Designing a minibinder for a DIM6/NTAB family protein

How can one small protein satisfy charged side chains, exposed backbone and nonpolar patches at once? That is the problem posed by this site on a DIM6/NTAB family protein from Pseudomonadota, a family associated with flavoprotein oxygenases. Burying nonpolar surface generally helps, while burying a polar group without a partner carries a cost.

Target sequence: MIQQDFKQSMRFLAASVNIISTAHEGKKFAMTATSVTSLSMDPPSLLVCVNKNASIHDTLITDGQQFCVNLLSKGQEDIATTCSINEKEPERFQFDDWDTKDIPYLKSAQSNIFCKVIDHFEHATHTIFLGNVVKSTFKDQYNTLIYADGKYL

Starting binder, 88 residues: QSSSSSLLDWDNLTEGERKGLDILENSLSQAVAVDDKEGRRKIAYKARDEIEKLTSDATLKEWIDMFIDAVDDGDDDDLMFFFMLFNI

The predicted pose of the binder on its target:
């Protein structure tokens, strides 16, 4: 009962859609997330919640691992869906929009926020990762992809 | 056990609870990848039957019931939202 009510309550929470991306030991990883929140302005920092069973999860456990938060633009719904589905893991980096020369990032994203992991906390199915921002780029024209009520807006 | 009546003891999951969670997560991912409503239902009901053999935990039962409701009675977006909330 409370879990069903929580589900319905959260369905009404509008969220920006992000993809978390990283490279670790010669492999690339990406995962869709709506659980990204700014944490501090000094140092600039954020947090992201990652399911313990996600392929990217164990790459972020080591302090200092670099990752990118790609705040998506409208029109990036297909990659957002692909990066949320486990069975589509092999397809995640088959989009032309990736730059993979270093830490992977999406060139068409509204923002690309590059972070180093500084700490993490486990709770139930997820781990909260704290990241210090080392570089941030953005497009001036607001065009952010929003998810609410079970759909992209 | 020291957990509340509807909460898993995440520090001390039983083997059945652990396997049940894996089945639920995998089955949700499989179901959202299928465009066919009947295919989604088959995946969800199979997951329910498998999980019920492994555990009687009230939390897992509630999550399976929500999965079943999403594939039976939910609108087209409900299953995807449940999957997103559960996994990301």
């Amino acid at each position: 009962m409370i879990q069903q009510d929580f589900k319905q309550s959260m369905r009404f929470l509008a969220a920006s859609v992000n993809i978390i991306s990283t490279a670790h030991e010669g492999k690339k990883f990406a995962m869709t997330a709506t659980s990204v929140t700014s944490l501090s302005m000094d140092p600039p920092s954020l947090l992201v919640c990652v399911n313990k069973n996600a392929s990217i999860h164990d790459t972020l456990i080591t302090d200092g691992q670099q990752f990118c938060v790609n705040l998506l633009s409208k029109g990036q719904e297909d990659i957002a869906t692909t990066c949320s589905i486990n069975e589509k893991e092999p397809e995640r980096f088959q989009f032309d929009d990736w730059d993979t020369k270093d830490i992977p990032y999406l060139k068409s994203a509204q923002s690309n926020i590059f972070c180093k992991v500084i700490d993490h906390f486990e709770h139930a199915t997820h781990t909260i990762f704290l990241g210090n921002v080392v570089k941030s780029t953005f497009k001036d024209q607001y065009n952010t992809l929003i998810y609410a009520d079970g759909k992209y807006l | 056990q020291s957990s509340s009546s509807s909460l898993l003891d995440w520090d001390n999951l039983t083997e059945g609870e652990r396997k049940g969670l894996d089945i639920l997560e995998n089955s949700l991912s499989q179901a959202v990848a299928v465009d066919d409503k009947e295919g989604r239902r088959k995946i969800a009901y199979k997951a329910r039957d498998e999980i019920e053999k492994l555990t009687s935990d009230a939390t897992l039962k509630e999550w399976i019931d929500m999965f079943i409701d999403a594939v039976d009675d939910g609108d087209d977006d409900d299953l995807m939202f449940f999957f997103m909330l559960f996994n990301i």

All structures and outcomes here are computed, and none has been confirmed by experiment. Each candidate makes substitutions in the best binder so far, the current lead, and is compared with it.

What does Ile88→Lys do at the binder's C-terminus? Prediction: the ranking is essentially unchanged, and the starting design remains the lead. Ile88 rests against target Thr32 and Ala33, whereas Lys88 hydrogen-bonds through its backbone to target His126. Binder Asn87 gains a hydrogen bond to target Asn51, and binder Phe83 loses target Ile85. These gains and losses may cancel.

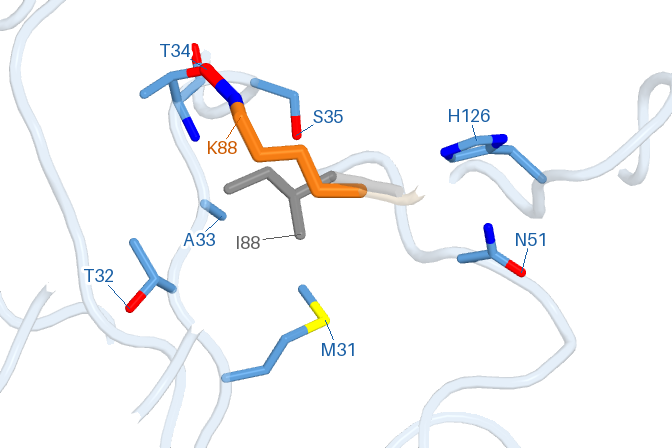
Ile88→Lys near target Thr32, Ala33 and His126, with the old side chain gray, the new one orange and target residues blue. These views use one predicted model apiece and draw its polar contacts as dashes; a bond that most other predictions lack is treated as absent in the text.

What follows from Glu25→Tyr in helix 1 with Glu62→Gln in helix 3? Prediction: the pair ranks about level and is not kept. Glu25 hydrogen-bonds to target Asn53; the larger Tyr25 lies against target Asn51, Asn53 and Asn86 and hydrogen-bonds to the last. Gln62 moves closer to target Met1 and Gln3, but binder Phe83 again loses target Ile85. Extra contact need not bring a net gain.

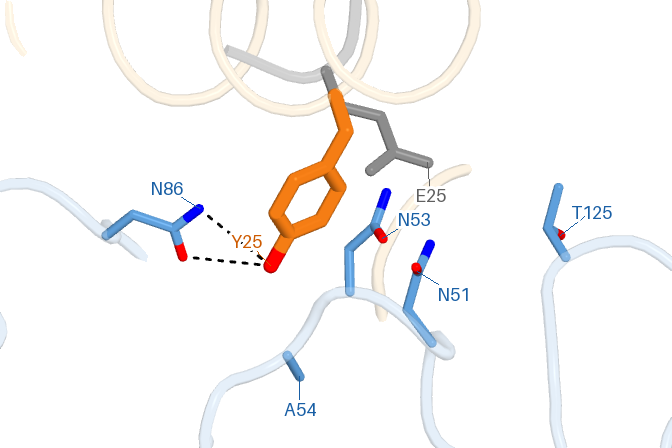
Glu25→Tyr beside target Asn51, Asn53 and Asn86.

How does Leu85→Ile in helix 4 fare? Prediction: it makes no appreciable difference, so the lead stands. Leu85 touches target Lys7 and Met10, and Ile85 touches target Phe6 and Met10. This patch seems to accept either branching pattern.

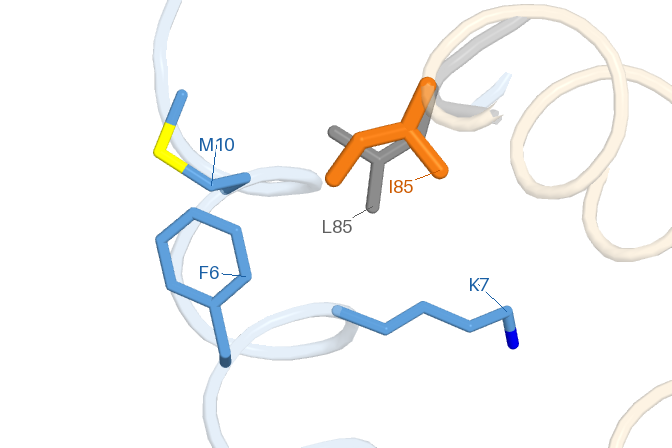
Leu85→Ile beside target Phe6, Lys7 and Met10.

What about Asp78→Arg in helix 4 with Ile88→Val? Prediction: the candidate ranks worse and is dropped. It has no reliable binding geometry, so its contacts cannot be read. In the lead, Asp78 forms salt bridges with target Lys7 and Arg11, which would plausibly repel an arginine. Valine also shortens the side chain facing target Thr32 and Ala33.

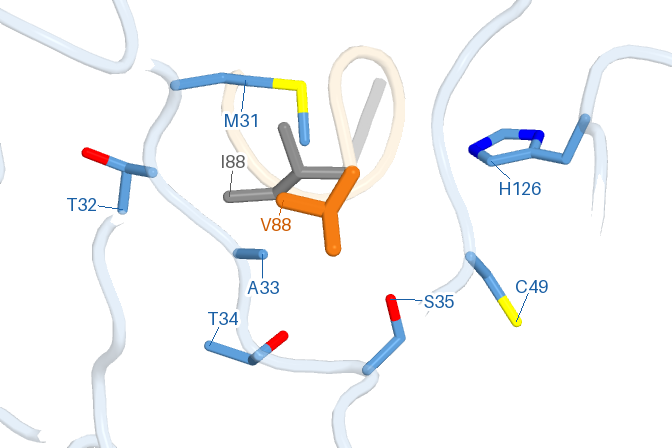
Ile88→Val near target Thr32, Ala33 and Thr34.

What happens with Ala33→Arg in helix 1 and Ile88→Leu? Prediction: the result is about neutral, and neither is kept. Binder Ala33 only grazes target Ile85, while Arg33 reaches both Ile85 and Glu87. Leu88 keeps target Thr32, trades Ala33 for Ser84 and bonds through its backbone to His126. Binder Asp77 gains a salt bridge to target Lys151, but binder Ser29 loses target Asn86, perhaps offsetting the gains.

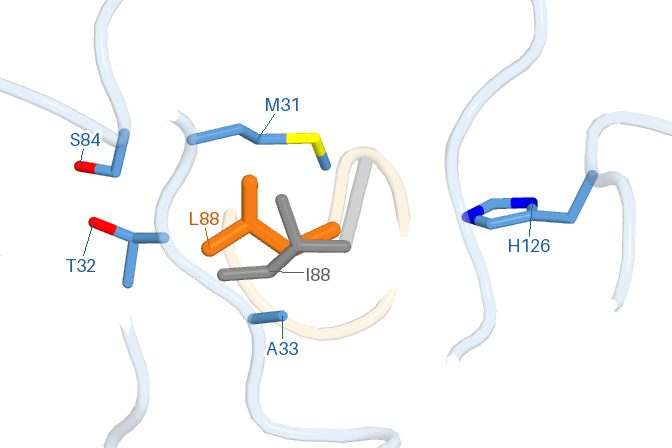
Ile88→Leu near target Thr32, Ser84 and His126.

What is the effect of Trp10→Met in the binder's N-terminal loop? Prediction: it is computed to be unfavorable, and the lead stays. Trp10 lies against target Ala124 and Thr125, and with methionine the complex cannot be placed with confidence. The broad, rigid indole probably supplies a surface that a flexible chain cannot.

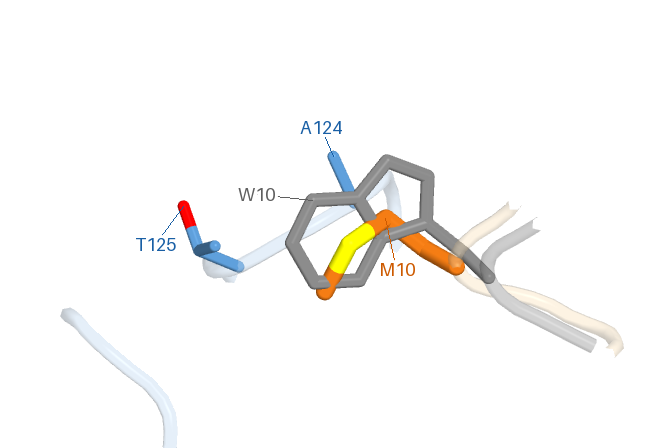
Trp10→Met beside target Ala124 and Thr125.

How do Asp75→Ala, in the loop before helix 4, and Phe86→Gly, within that helix, fare together? Prediction: they rank worse and are discarded, with the binder's placement uncertain. Alanine cannot make Asp75's salt bridge to target Arg11. Phe86 only brushes target Asn51 and His126, but glycine may loosen the helix. Either could be responsible.

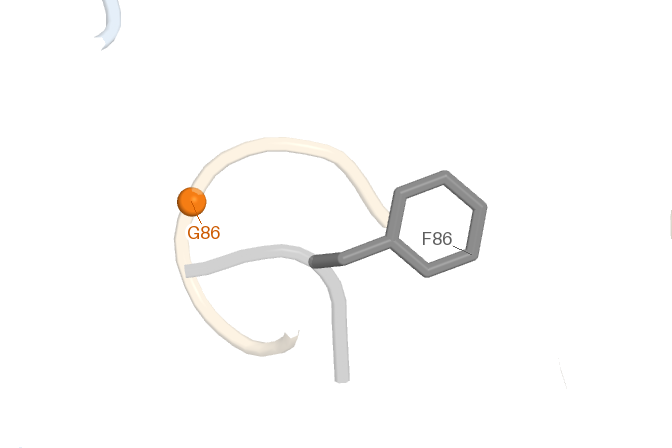
Phe86→Gly overlaid on the lead's pose, with no target residue near enough to draw.

What comes of Glu25→Phe with Ala33→Phe, both in helix 1? Prediction: the pair is computed to be unfavorable and is set aside. No trustworthy arrangement emerges. Phenylalanine cannot make Glu25's hydrogen bond to target Asn53, and a ring at binder position 33 might crowd target Ile85. Size alone is a weak explanation, since tyrosine and arginine were tolerated at these respective positions.

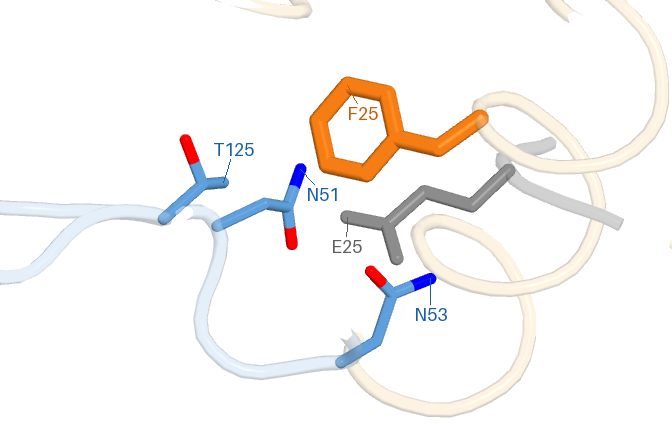
Glu25→Phe near target Asn51, Asn53 and Thr125.

And Glu62→Tyr with Asp78→Lys? Prediction: this candidate ranks worse, leaving the lead in place. Its docking is too uncertain to describe. Glu62 has only marginal contact with target Met1, Gln3 and Gln4, whereas lysine reverses the charge facing target Lys7 and Arg11. Both positive replacements of Asp78 accompany a decline, suggesting that the acid matters, though neither is tested alone.

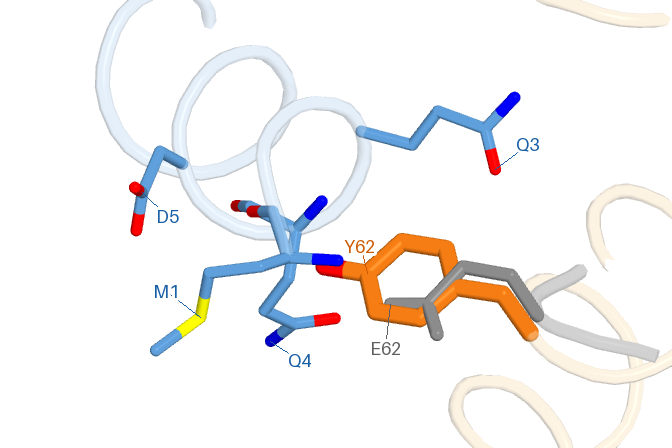
Glu62→Tyr overlaid on the lead's pose, near target Met1, Gln3 and Gln4.

What do Ser29→Asn in helix 1 and Met84→Thr in helix 4 do? Prediction: the combination is computed to be unfavorable and is not kept. The modelled complex is again unreliable. Ser29 hydrogen-bonds to target Glu87 and the backbone of Asn86, a fit that a longer amide may spoil. Met84 lightly touches target Thr32, Ser84 and Tyr147, and threonine is shorter and less suited to a helix.

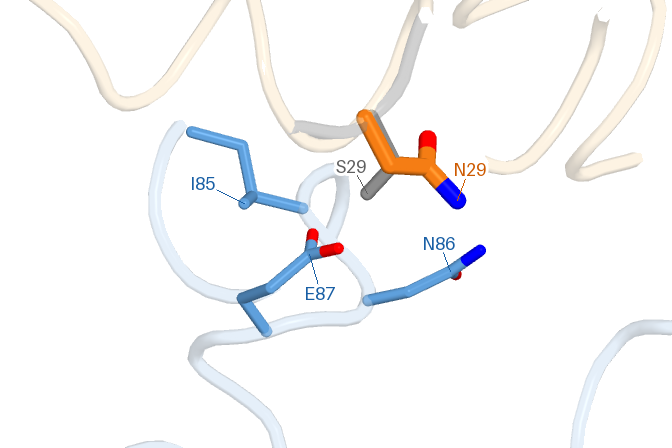
Ser29→Asn overlaid on the lead's pose, beside target Ile85, Asn86 and Glu87.

How does Glu25→Gln with Ile88→Val compare? Prediction: it ranks better and becomes the current lead. Gln25 preserves the hydrogen bond to target Asn53 without a charge, which may be easier to bury. Val88 keeps target Ala33 while easing off Thr32, and binder Asp77 gains contact with target Lys151. The credit cannot be divided, but valine's acceptability here points to Asp78→Arg as the earlier problem.

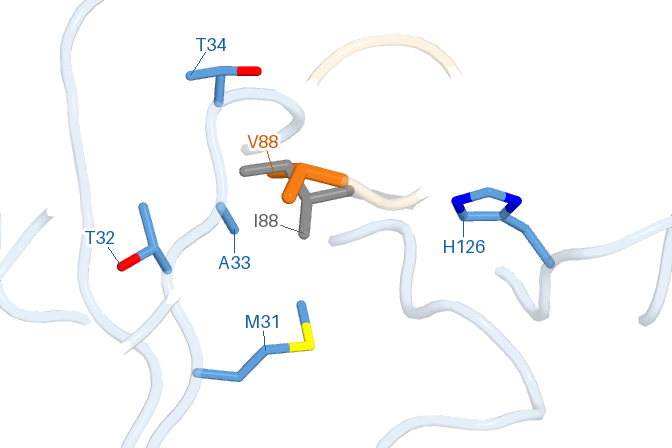
Ile88→Val near target Thr32, Ala33 and His126.

What results from Gln25→His with Phe82→Trp in helix 4? Prediction: the pair ranks worse, so Gln25 and Phe82 stay. His25 still touches target Asn53, but its hydrogen bond moves to target Asn86. Trp82 meets target Lys7 just as phenylalanine does, and binder Met84 shifts from target Tyr147 to Ser84. These contacts do not clearly explain the decline.

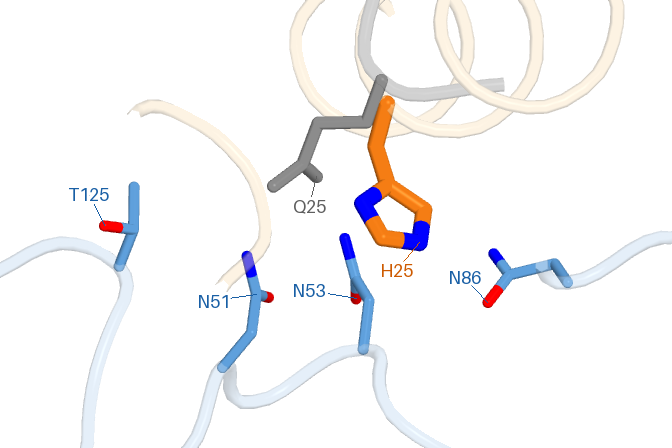
Gln25→His near target Asn51, Asn53 and Asn86.

What about Phe81→Ile with Leu85→His, a turn apart in helix 4? Prediction: they are computed to be unfavorable and are dropped. Phe81 spans target Lys7, Met10, Arg11, Tyr147 and Gly150; isoleucine gives up Met10. His85 leaves target Lys7, touches Met10, Leu13 and Tyr147, and hydrogen-bonds to the Met10 backbone. Binder Met84 gains contacts, while binder Ser29, Trp63 and Asp77 each lose some. Thinner nonpolar cover over target Met10 may be the cost.

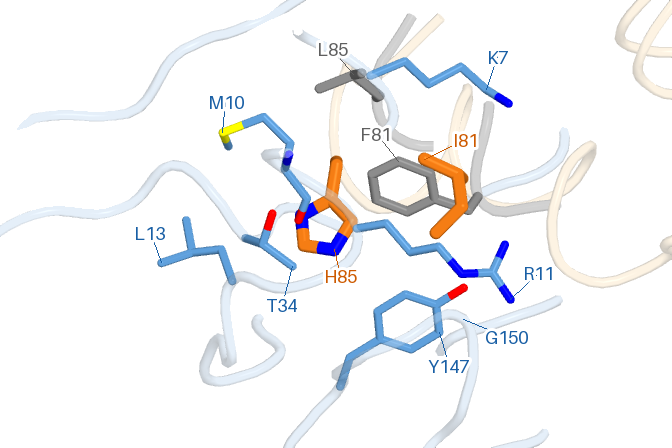
Phe81→Ile and Leu85→His among target Lys7, Met10, Arg11 and Tyr147.

How does Phe81→His with Met84→Phe fare? Prediction: this candidate ranks better and takes over as the lead. His81 still lies against target Lys7, Met10 and Arg11 and adds hydrogen bonds to the Lys7 and Arg11 backbone. It releases target Gly150 and Tyr147, but Phe84 covers Tyr147, as methionine did, and adds target Thr34. Binder Met80 also engages Tyr147. The two rings may complement each other, though their effects are not separated.

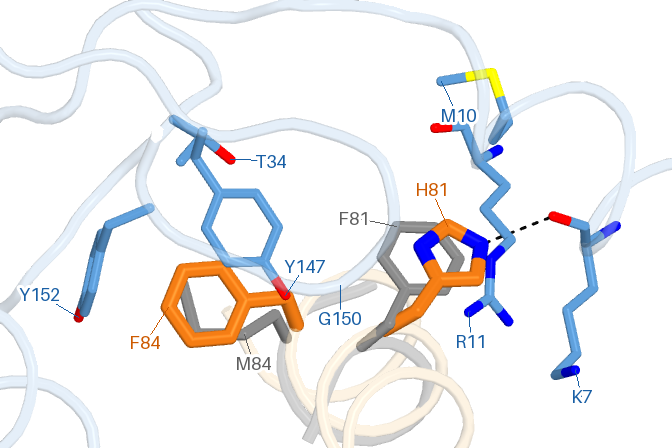
Phe81→His and Met84→Phe among target Lys7, Met10, Arg11, Thr34 and Tyr147.

What does Phe83→His in helix 4 do? Prediction: it is computed to be favorable and is carried forward. Phe83 leans against target Ser84 and Ile85, whereas His83 hydrogen-bonds to the Ser84 backbone. The gain comes from this substitution alone, despite binder Met80 losing target Tyr147. Exposed backbone here apparently prefers a polar partner.

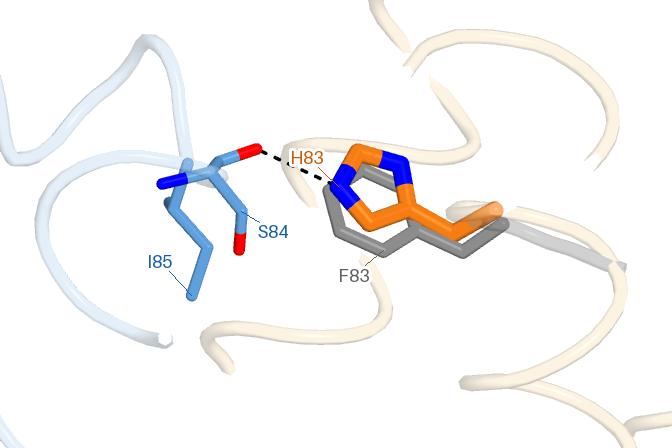
Phe83→His beside target Ser84 and Ile85.

What follows from Met66→Leu in helix 3 with Val88→Asn? Prediction: the pair ranks worse, and the lead holds. Leu66 retains methionine's contacts with target Gln3, Gln4 and Lys7. Asn88 loses valine's contact with target Thr32 but hydrogen-bonds to Thr34, His126 and the Ala33 backbone. Those bonds may not repay the cost of stripping water from an amide, although Leu66 could also contribute.

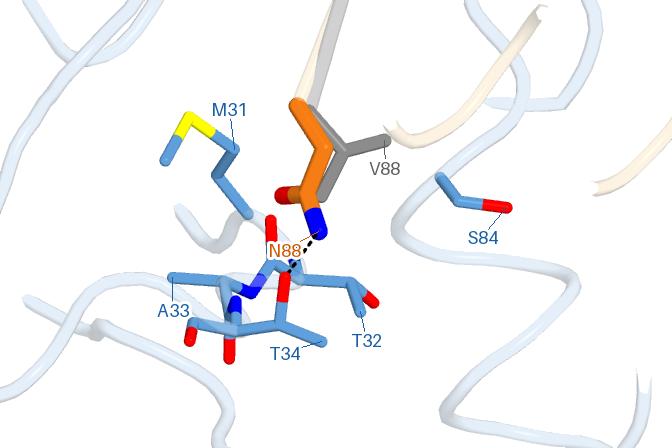
Val88→Asn near target Thr32, Ala33 and Thr34.

The best design overall carries Glu25→Gln, Phe81→His, Phe83→His, Met84→Phe and Ile88→Val. It ranks far better than the start, with a confidently predicted interface.

Final sequence: QSSSSSLLDWDNLTEGERKGLDILQNSLSQAVAVDDKEGRRKIAYKARDEIEKLTSDATLKEWIDMFIDAVDDGDDDDLMHFHFLFNV

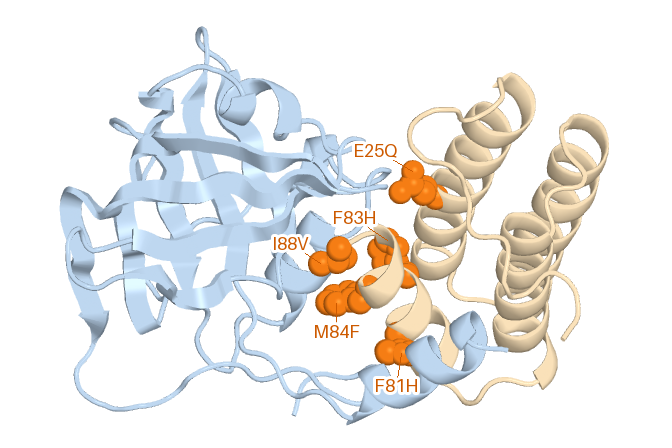
The final complex, with the target pale blue, the binder pale orange and the side chains that differ from the start as orange spheres.

For this target, the predictions favor an interface centered on binder helix 4. Acids at binder positions 75 and 78 meet the target's Lys7 and Arg11 patch, and Asp77 pairs with target Lys151. Histidines at binder positions 81 and 83 bond to target backbone, Phe84 covers target Tyr147, and leucine or isoleucine at binder position 85 suits target Met10.

Around that helix, the predictions favor binder Trp10 against target Ala124 and Thr125, Gln25 facing target Asn53, and small, polar Ser29 by target Asn86 and Glu87. Valine serves at binder position 88, which tolerates several side chains. They argue against replacing Trp10 with methionine and, less directly because the substitutions come in pairs, against positive charge at binder position 78 or glycine in helix 4. Added bulk or extra hydrogen bonds alone do not ensure better predicted binding.